Biochemist: The binder covers a patch of strands and loops, rich in aromatic side chains, on the UPF0179 protein ENM91_05870 from Thermoprotei.

The target sequence is MEVIKTLVSKYVAKPGYRFVFSGELPECARCRFRSACVSKLKVGRVYEVVKVYGIVNRCPALGEVLTVDVELAKVEVALSAKSSIEGAITTYRHIACRTPCRYSELCRSPWITDGSKVKVLAVLGKLDCAAGKDVFKAVVVQA

The starting minibinder, 67 residues long, is QIKVPNRPMSLEEAKRVVKEAAEKAGLKDVKVERVMQGIAIISKDEVIPVQYYKGRIISNDPKLEVQ

Predicted starting complex, target first:
Amino acid sequence: MEVIKTLVSKYVAKPGYRFVFSGELPECARCRFRSACVSKLKVGRVYEVVKVYGIVNRCPALGEVLTVDVELAKVEVALSAKSSIEGAITTYRHIACRTPCRYSELCRSPWITDGSKVKVLAVLGKLDCAAGKDVFKAVVVQA
Amino acid sequence: QIKVPNRPMSLEEAKRVVKEAAEKAGLKDVKVERVMQGIAIISKDEVIPVQYYKGRIISNDPKLEVQ
């Protein structure tokens, strides 16, 4: 898993902070840290802070920012039985369901876009789906 | 629990909505600031990150409930 050094606002510089990179801010065009910060990140990728350094810098958009290490986030999702193969690269598909339940954010992830390629890192077990669907909890990373 | 809507909104509306929700949940001296890819609720006692992606608020903290 590749570790990427970037900068985040002091307010969110904590291990476990997770974000979907949606592109540069307008202010990044004049920022001296652009190449060491946002240029390393890819739009639509979900990252998570894994280490925080004590180095403080200033961002024209965000004020004080800290140097951090991020990785592509490891995200729990629900996968169909067919897709639940450890080590495989598969396409993440939202699971169509009209029954509200506690697993809805696994079935319709807010982090992983429908149709995205993901690598299955682990299959954690079958979910007790209220609609009776044959779905498994898995840990994935964008591929 | 800070309860926020699961609907499209602008970033300016998202700031107003999360500030109001945090105040309703009892947080004191609330301000909302832009962070890396979203906003943060900053109160006297805590900082709660809030993702804003593709025009929607996304939960990034157990204290935040997206409805």

Structural biologist: All the structures and outcomes we discuss are computed, and none is measured. Each design modifies the running best and is compared with it.

Biochemist: Take E33N+P49L. The binder's strand residues Glu33 and Pro49 rest against the target's Tyr11 and Tyr17, respectively. Is the result a better or a worse binder?

Structural biologist: A far worse one, by prediction, with no reliable placement on the target. Proline's compact ring may suit the space beside Tyr17 better than leucine, though either substitution could be responsible.

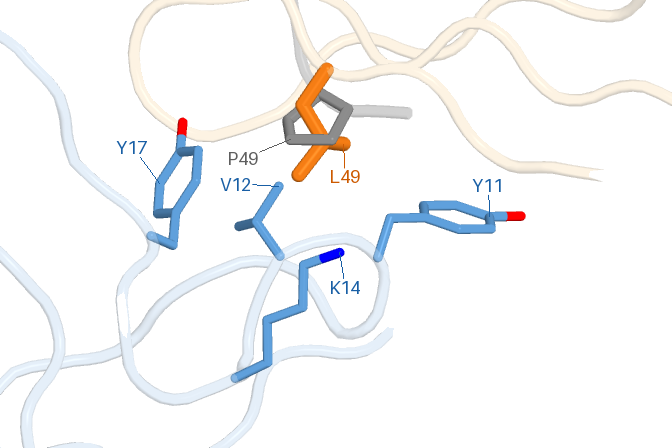
P49L near the target's Tyr11, Val12, Lys14 and Tyr17, with the old side chain gray, the new one orange and target residues blue. Only one of the repeated predictions is pictured each time, with dashes for its possible hydrogen bonds; the description keeps to bonds found in a majority of the models.

Biochemist: In Q37I+Q51W, the binder's loop residue Gln37 lies along target residues 19 to 21 and hydrogen-bonds to Ser22 and Gly23. Its strand residue Gln51 bonds to the target's Arg18 backbone and touches Phe19 and Trp111. Does replacing them hurt or help?

Structural biologist: It is predicted to hurt badly, leaving the binding mode uncertain. Isoleucine has no hydrogen-bonding side chain, and tryptophan may be too bulky here.

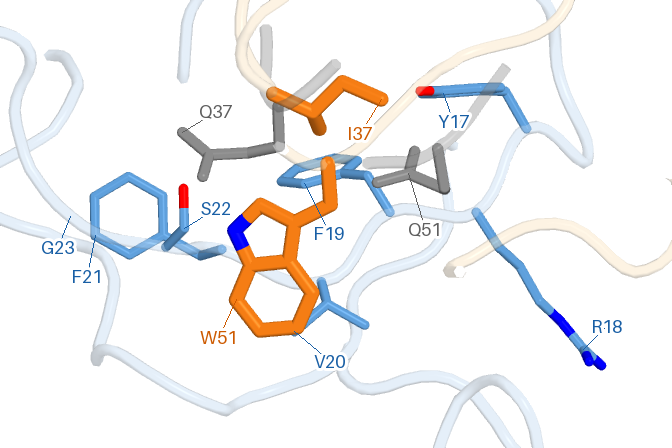
Q37I+Q51W beside the target's stretch from Tyr17 to Gly23.

Biochemist: With K31R+I42F, binder Lys31 only grazes the target's Tyr11, while binder Ile42 leans on it. Does binding weaken or strengthen?

Structural biologist: Predicted binding weakens, and no trustworthy complex emerges. Arginine keeps the charge, so crowding by phenylalanine is a plausible but untested explanation.

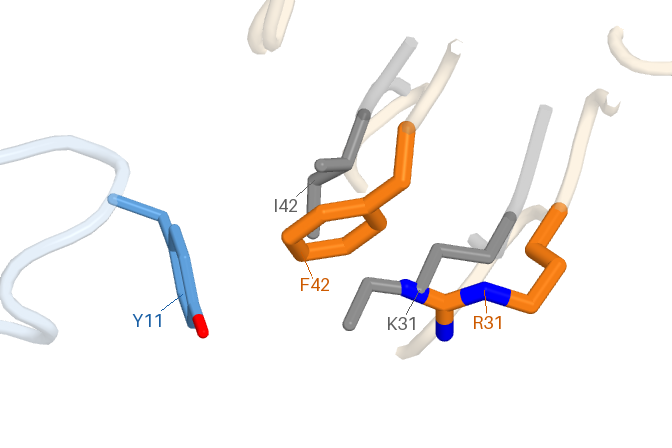
K31R+I42F with the target's Tyr11.

Biochemist: Q51T+Y53F changes binder Gln51 again, along with Tyr53, which contacts the target's Val20 and Ser22. Better binder or worse?

Structural biologist: Better in the model, and it becomes the running best. Binder Thr51 keeps the target's Arg18 backbone bond and Trp111 contact, while Phe53 retains Val20. Binder Met36 trades the target's Phe19 for Leu25, Val38 and Leu62. A plain phenyl ring may suit the nonpolar valine, but the credit cannot be divided.

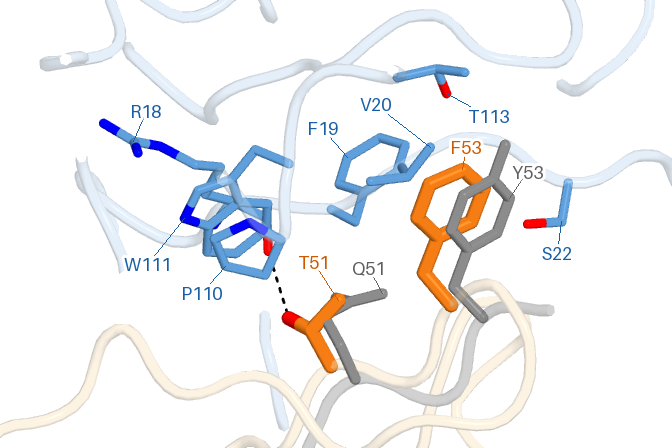
Q51T+Y53F near the target's Arg18, Phe19, Val20, Ser22 and Trp111.

Biochemist: V35A+F53Y trims binder Val35, a strand residue touching the target's Ser9 and Val12, and restores the hydroxyl on the ring beside target Val20. Does that hurt or help?

Structural biologist: Neither, according to the prediction, so the running best stands. Binder Ala35 still reaches the target's Val12, Tyr53 still meets Val20, and Met36 returns to Phe19. Both substitutions seem tolerable here, unless their effects cancel.

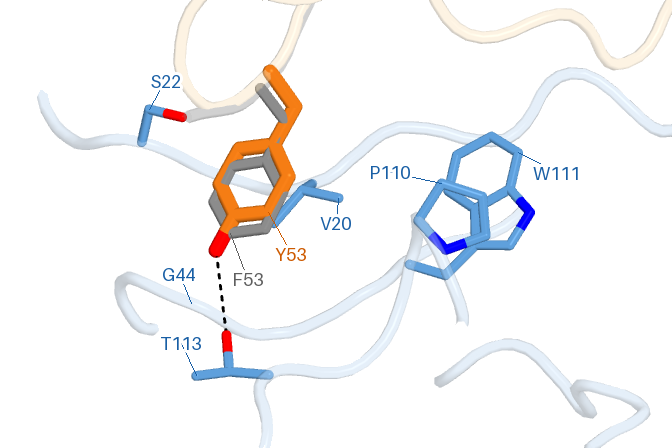
F53Y near the target's Val20, Ser22, Pro110 and Trp111.

Biochemist: V35I+T51F enlarges that same binder valine and replaces Thr51, which meets the target's Arg18 backbone and Trp111. Is binding weaker or stronger?

Structural biologist: Much weaker, the model says, and the binder docks differently. Its Phe51 now meets the target's Tyr11, and Ile35 makes a backbone hydrogen bond with target Ser22. As with tryptophan, a large ring at 51 may not fit the original arrangement.

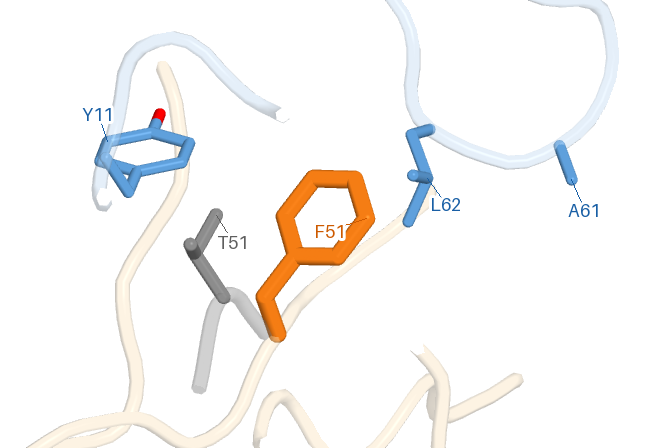
T51F in superimposed models, with the target's Tyr11, Ala61 and Leu62.

Biochemist: In R34K+I58T, binder Arg34 touches the target's Leu25 and forms a salt bridge with Glu27, while binder Ile58 sits against the target's Pro110 and Trp111. Does the binder get better or worse?

Structural biologist: Its predicted binding is worse. Binder Lys34 touches the target's Leu25 and Leu62 without the salt bridge, and Thr58 makes no lasting contact. Threonine is probably too small and polar for those two rings, though the substitutions are not separated.

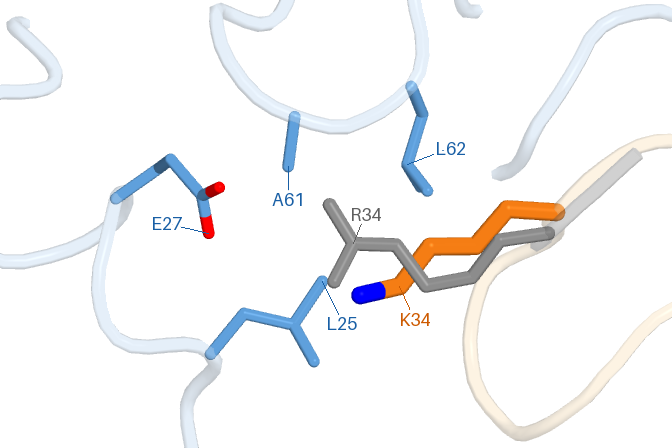
R34K near the target's Leu25, Glu27 and Leu62.

Biochemist: R34G+M36G removes that binder arginine and the loop methionine lying against the target's Leu25, Val38 and Leu62. Does it hurt or help?

Structural biologist: It helps greatly in the prediction, giving a new running best. The glycines make almost no contact, but binder Val35 moves to the target's Leu62, Gln37 bonds to the Val20 backbone, and Asn60 bonds to Arg18. Losing two long side chains, and gaining backbone freedom, may let their neighbors settle more favorably.

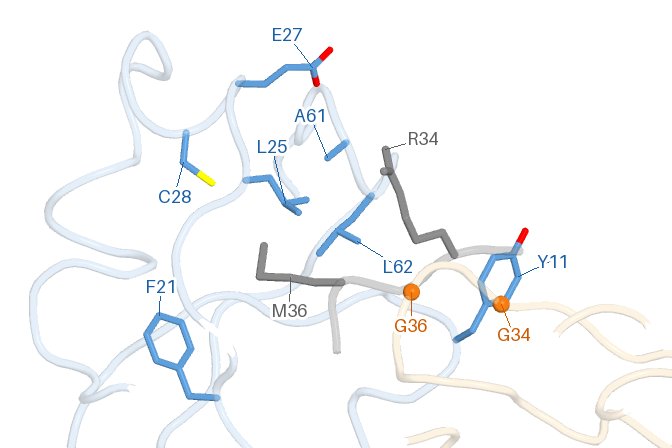
R34G+M36G near the target's Tyr11, Phe21, Leu25, Glu27 and Leu62.

Biochemist: Now V35A+T51Q. Binder Val35 touches the target's Leu62, and Thr51 still holds the Arg18 backbone and Trp111. Does binding weaken or strengthen?

Structural biologist: It is computed to weaken sharply, with no dependable docking. Both residues appear in earlier designs without such trouble, so context seems to matter. With glycines on either side, binder Val35 may have become harder to spare.

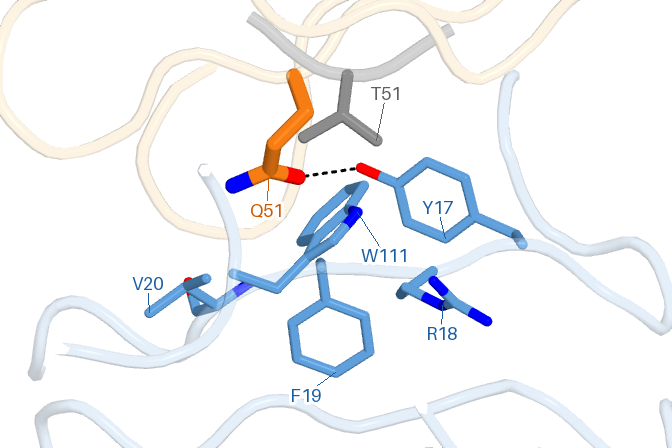
T51Q near the target's Arg18, Phe19, Val20 and Trp111.

Biochemist: For Q37M+V47L, binder Gln37 touches the target's Phe19 and bonds to the Val20 backbone. Binder Val47, in a strand, makes a backbone hydrogen bond with target Lys14. Better or worse as a binder?

Structural biologist: Far worse, as modelled, and its position is unresolved. Methionine, like isoleucine, lacks glutamine's hydrogen-bonding amide. Leucine also favors strands less than valine does, which could contribute.

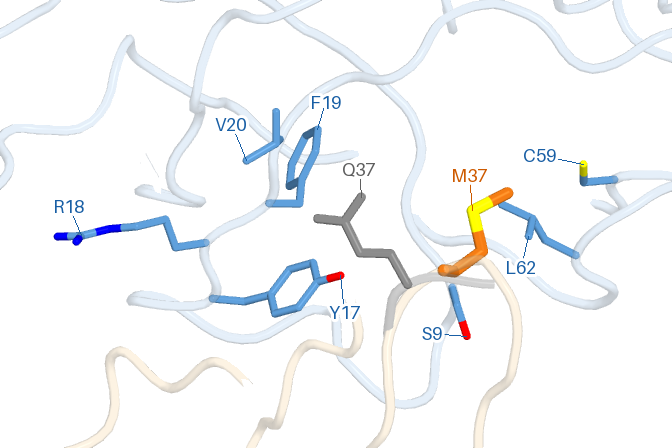
Q37M laid onto the earlier design's pose, near the target's Arg18, Phe19 and Val20.

Biochemist: I39L+A40S alters two binder strand residues. Ile39 brushes the target's Val12, and Ala40 nestles against Tyr11. Does this hurt or help?

Structural biologist: The prediction is that it hurts severely, and the model cannot place the binder with confidence. A hydroxyl may be unwelcome against the tyrosine ring, or leucine may disturb the binder's own packing.

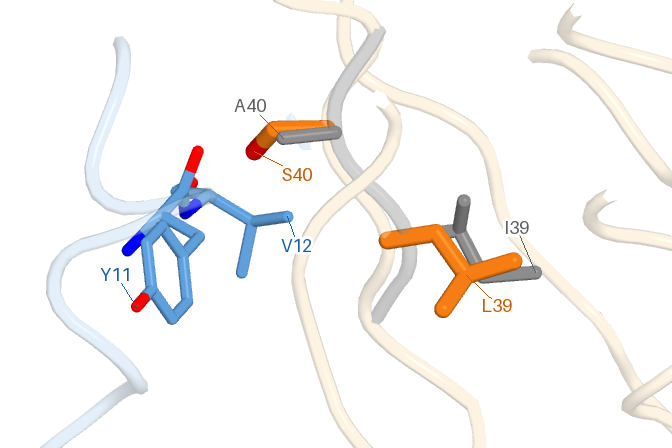
I39L+A40S laid onto the earlier design's pose, with the target's Tyr11 and Val12.

Biochemist: In I42M+N60D, binder Ile42 now only skims the target's Tyr11. Binder Asn60, in a loop, bonds to the target's Gly16 backbone and to Arg18. Weaker binding or stronger?

Structural biologist: Predicted binding is much weaker, although binder Met42 contacts the target's Tyr11 and Asp60 forms a salt bridge with Arg18. The bond to target Gly16 disappears, perhaps because aspartate cannot donate a hydrogen bond as asparagine does.

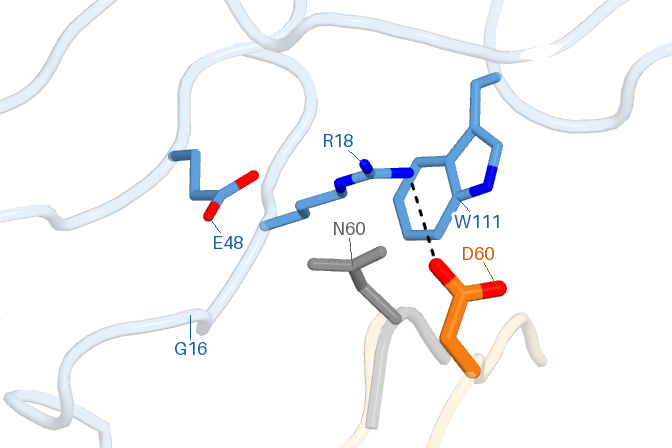
N60D near the target's Gly16, Arg18, Glu48 and Trp111.

Biochemist: E33V+F53Y changes binder Glu33, against the target's Tyr11, and binder Phe53, against Val20. Does it make a better or a worse binder?

Structural biologist: A much worse one in the prediction. Both contacts survive, but binder Val35 leaves the target's Leu62, and the bonds from binder Gln37 to target Val20 and from Asn60 to Arg18 vanish. Tyr53 is tolerated in earlier designs, so suspicion falls on Val33, without proof.

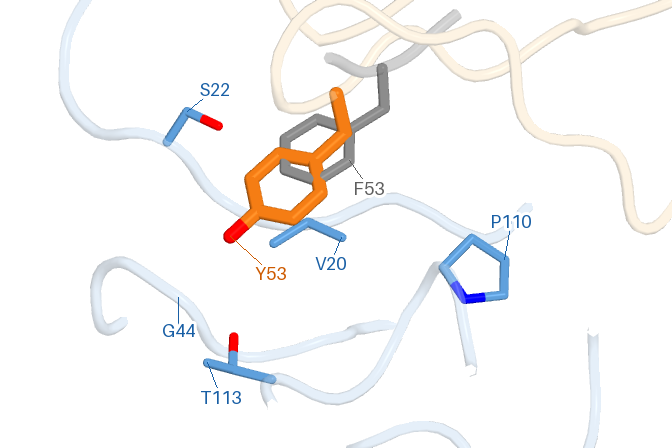
F53Y near the target's Val20, Ser22 and Pro110.

Biochemist: With G34V+S59T, binder Gly34 and Ser59 make only glancing contact with the target's Tyr11 and Trp111, respectively. Does enlarging them hurt or help?

Structural biologist: It is expected to hurt. Binder Val34 finds no stable partner, Thr59 remains marginal, and the same three neighboring interactions are lost. A branched side chain at 34 may restrict the backbone freedom that glycine allows.

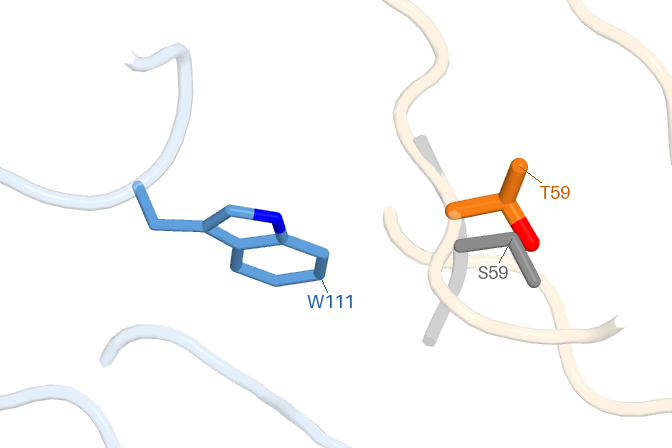
S59T beside the target's Trp111.

Biochemist: E33D+S59R shortens the binder glutamate on the target's Tyr11 and lengthens the serine at the edge of Trp111. Does binding weaken or strengthen?

Structural biologist: It weakens greatly in the model. Binder Asp33 still meets the target's Tyr11, and Arg59 only grazes Glu105 and Trp111. Binder Asn60 trades its previous hydrogen bonds for one to the target's Arg18 backbone. That shift may matter, but the contacts give no clear explanation.

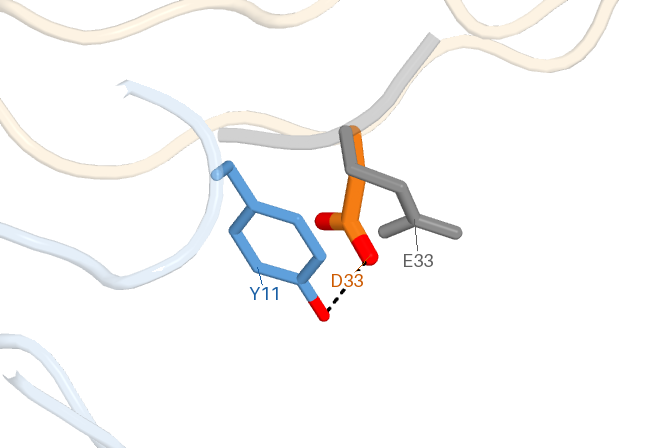
E33D beside the target's Tyr11.

Biochemist: In V4I+T51Q, binder Val4 lies in a strand with no persistent target contact, and Thr51 meets the target's Arg18 backbone and Trp111. Better binder or worse?

Structural biologist: Better, by prediction, and it becomes the running best. Binder Ile4 stays off the interface. Gln51 touches the target's Phe19 and bonds to the Val20 backbone, taking over from binder Gln37, which now bonds to target Ser22. Glutamine's reach may allow both to find partners, though Ile4 could help through the fold. This also makes Ala35 the likelier problem in V35A+T51Q.

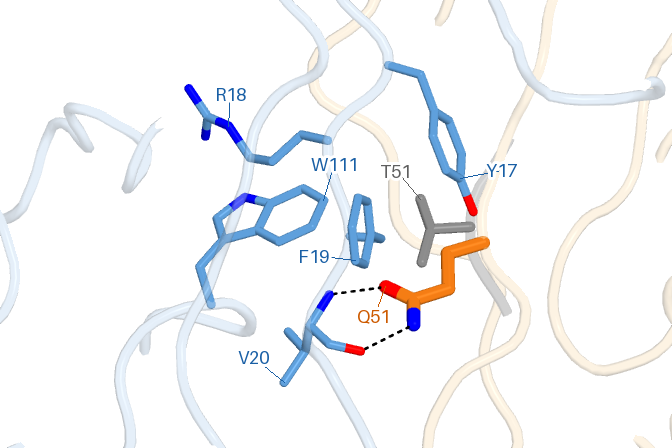
T51Q near the target's Arg18, Phe19, Val20 and Trp111.

Biochemist: Which design is best overall?

Structural biologist: That last one, which carries V4I+R34G+M36G+Y53F, with its original Gln51 restored. It is predicted to bind far better than the start, through a confidently modelled interface.

Its sequence is QIKIPNRPMSLEEAKRVVKEAAEKAGLKDVKVEGVGQGIAIISKDEVIPVQYFKGRIISNDPKLEVQ

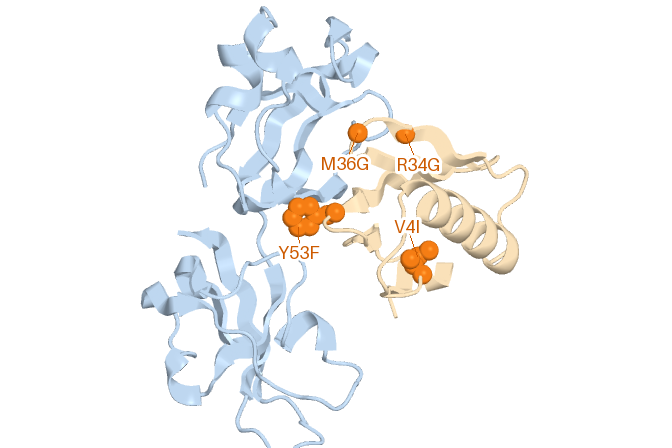
The whole final complex, with the target pale blue, the binder pale orange and side chains that differ from the start as orange spheres.

Biochemist: So what does this target want from a binder?

Structural biologist: The predictions favor compact nonpolar contacts around a few hydrogen bonds, though paired substitutions leave individual preferences tentative. Binder Glu33, Val35 and Ala40 surround the target's Tyr11, with Val35 also reaching Leu62. Binder Pro49 fits against the target's Val12, Lys14 and Tyr17, Phe53 against Val20, and Ile58 against Pro110 and Trp111.

On the polar side, they favor amides at binder positions 37, 51 and 60, bonding to the target's Ser22, Val20 backbone and Gly16 backbone, although threonine also serves at 51. Binder Val47 adds a backbone bond to target Lys14, and glycines at binder positions 34 and 36 appear to give useful room.

The predictions argue against large aromatics at binder position 51, nonpolar replacements at 37, polar ones at 40 or 58, aspartate at 60, and shrinking Val35 once glycines flank it. They also give no reason to chase salt bridges, since the largest predicted gain comes in a design that gives one up.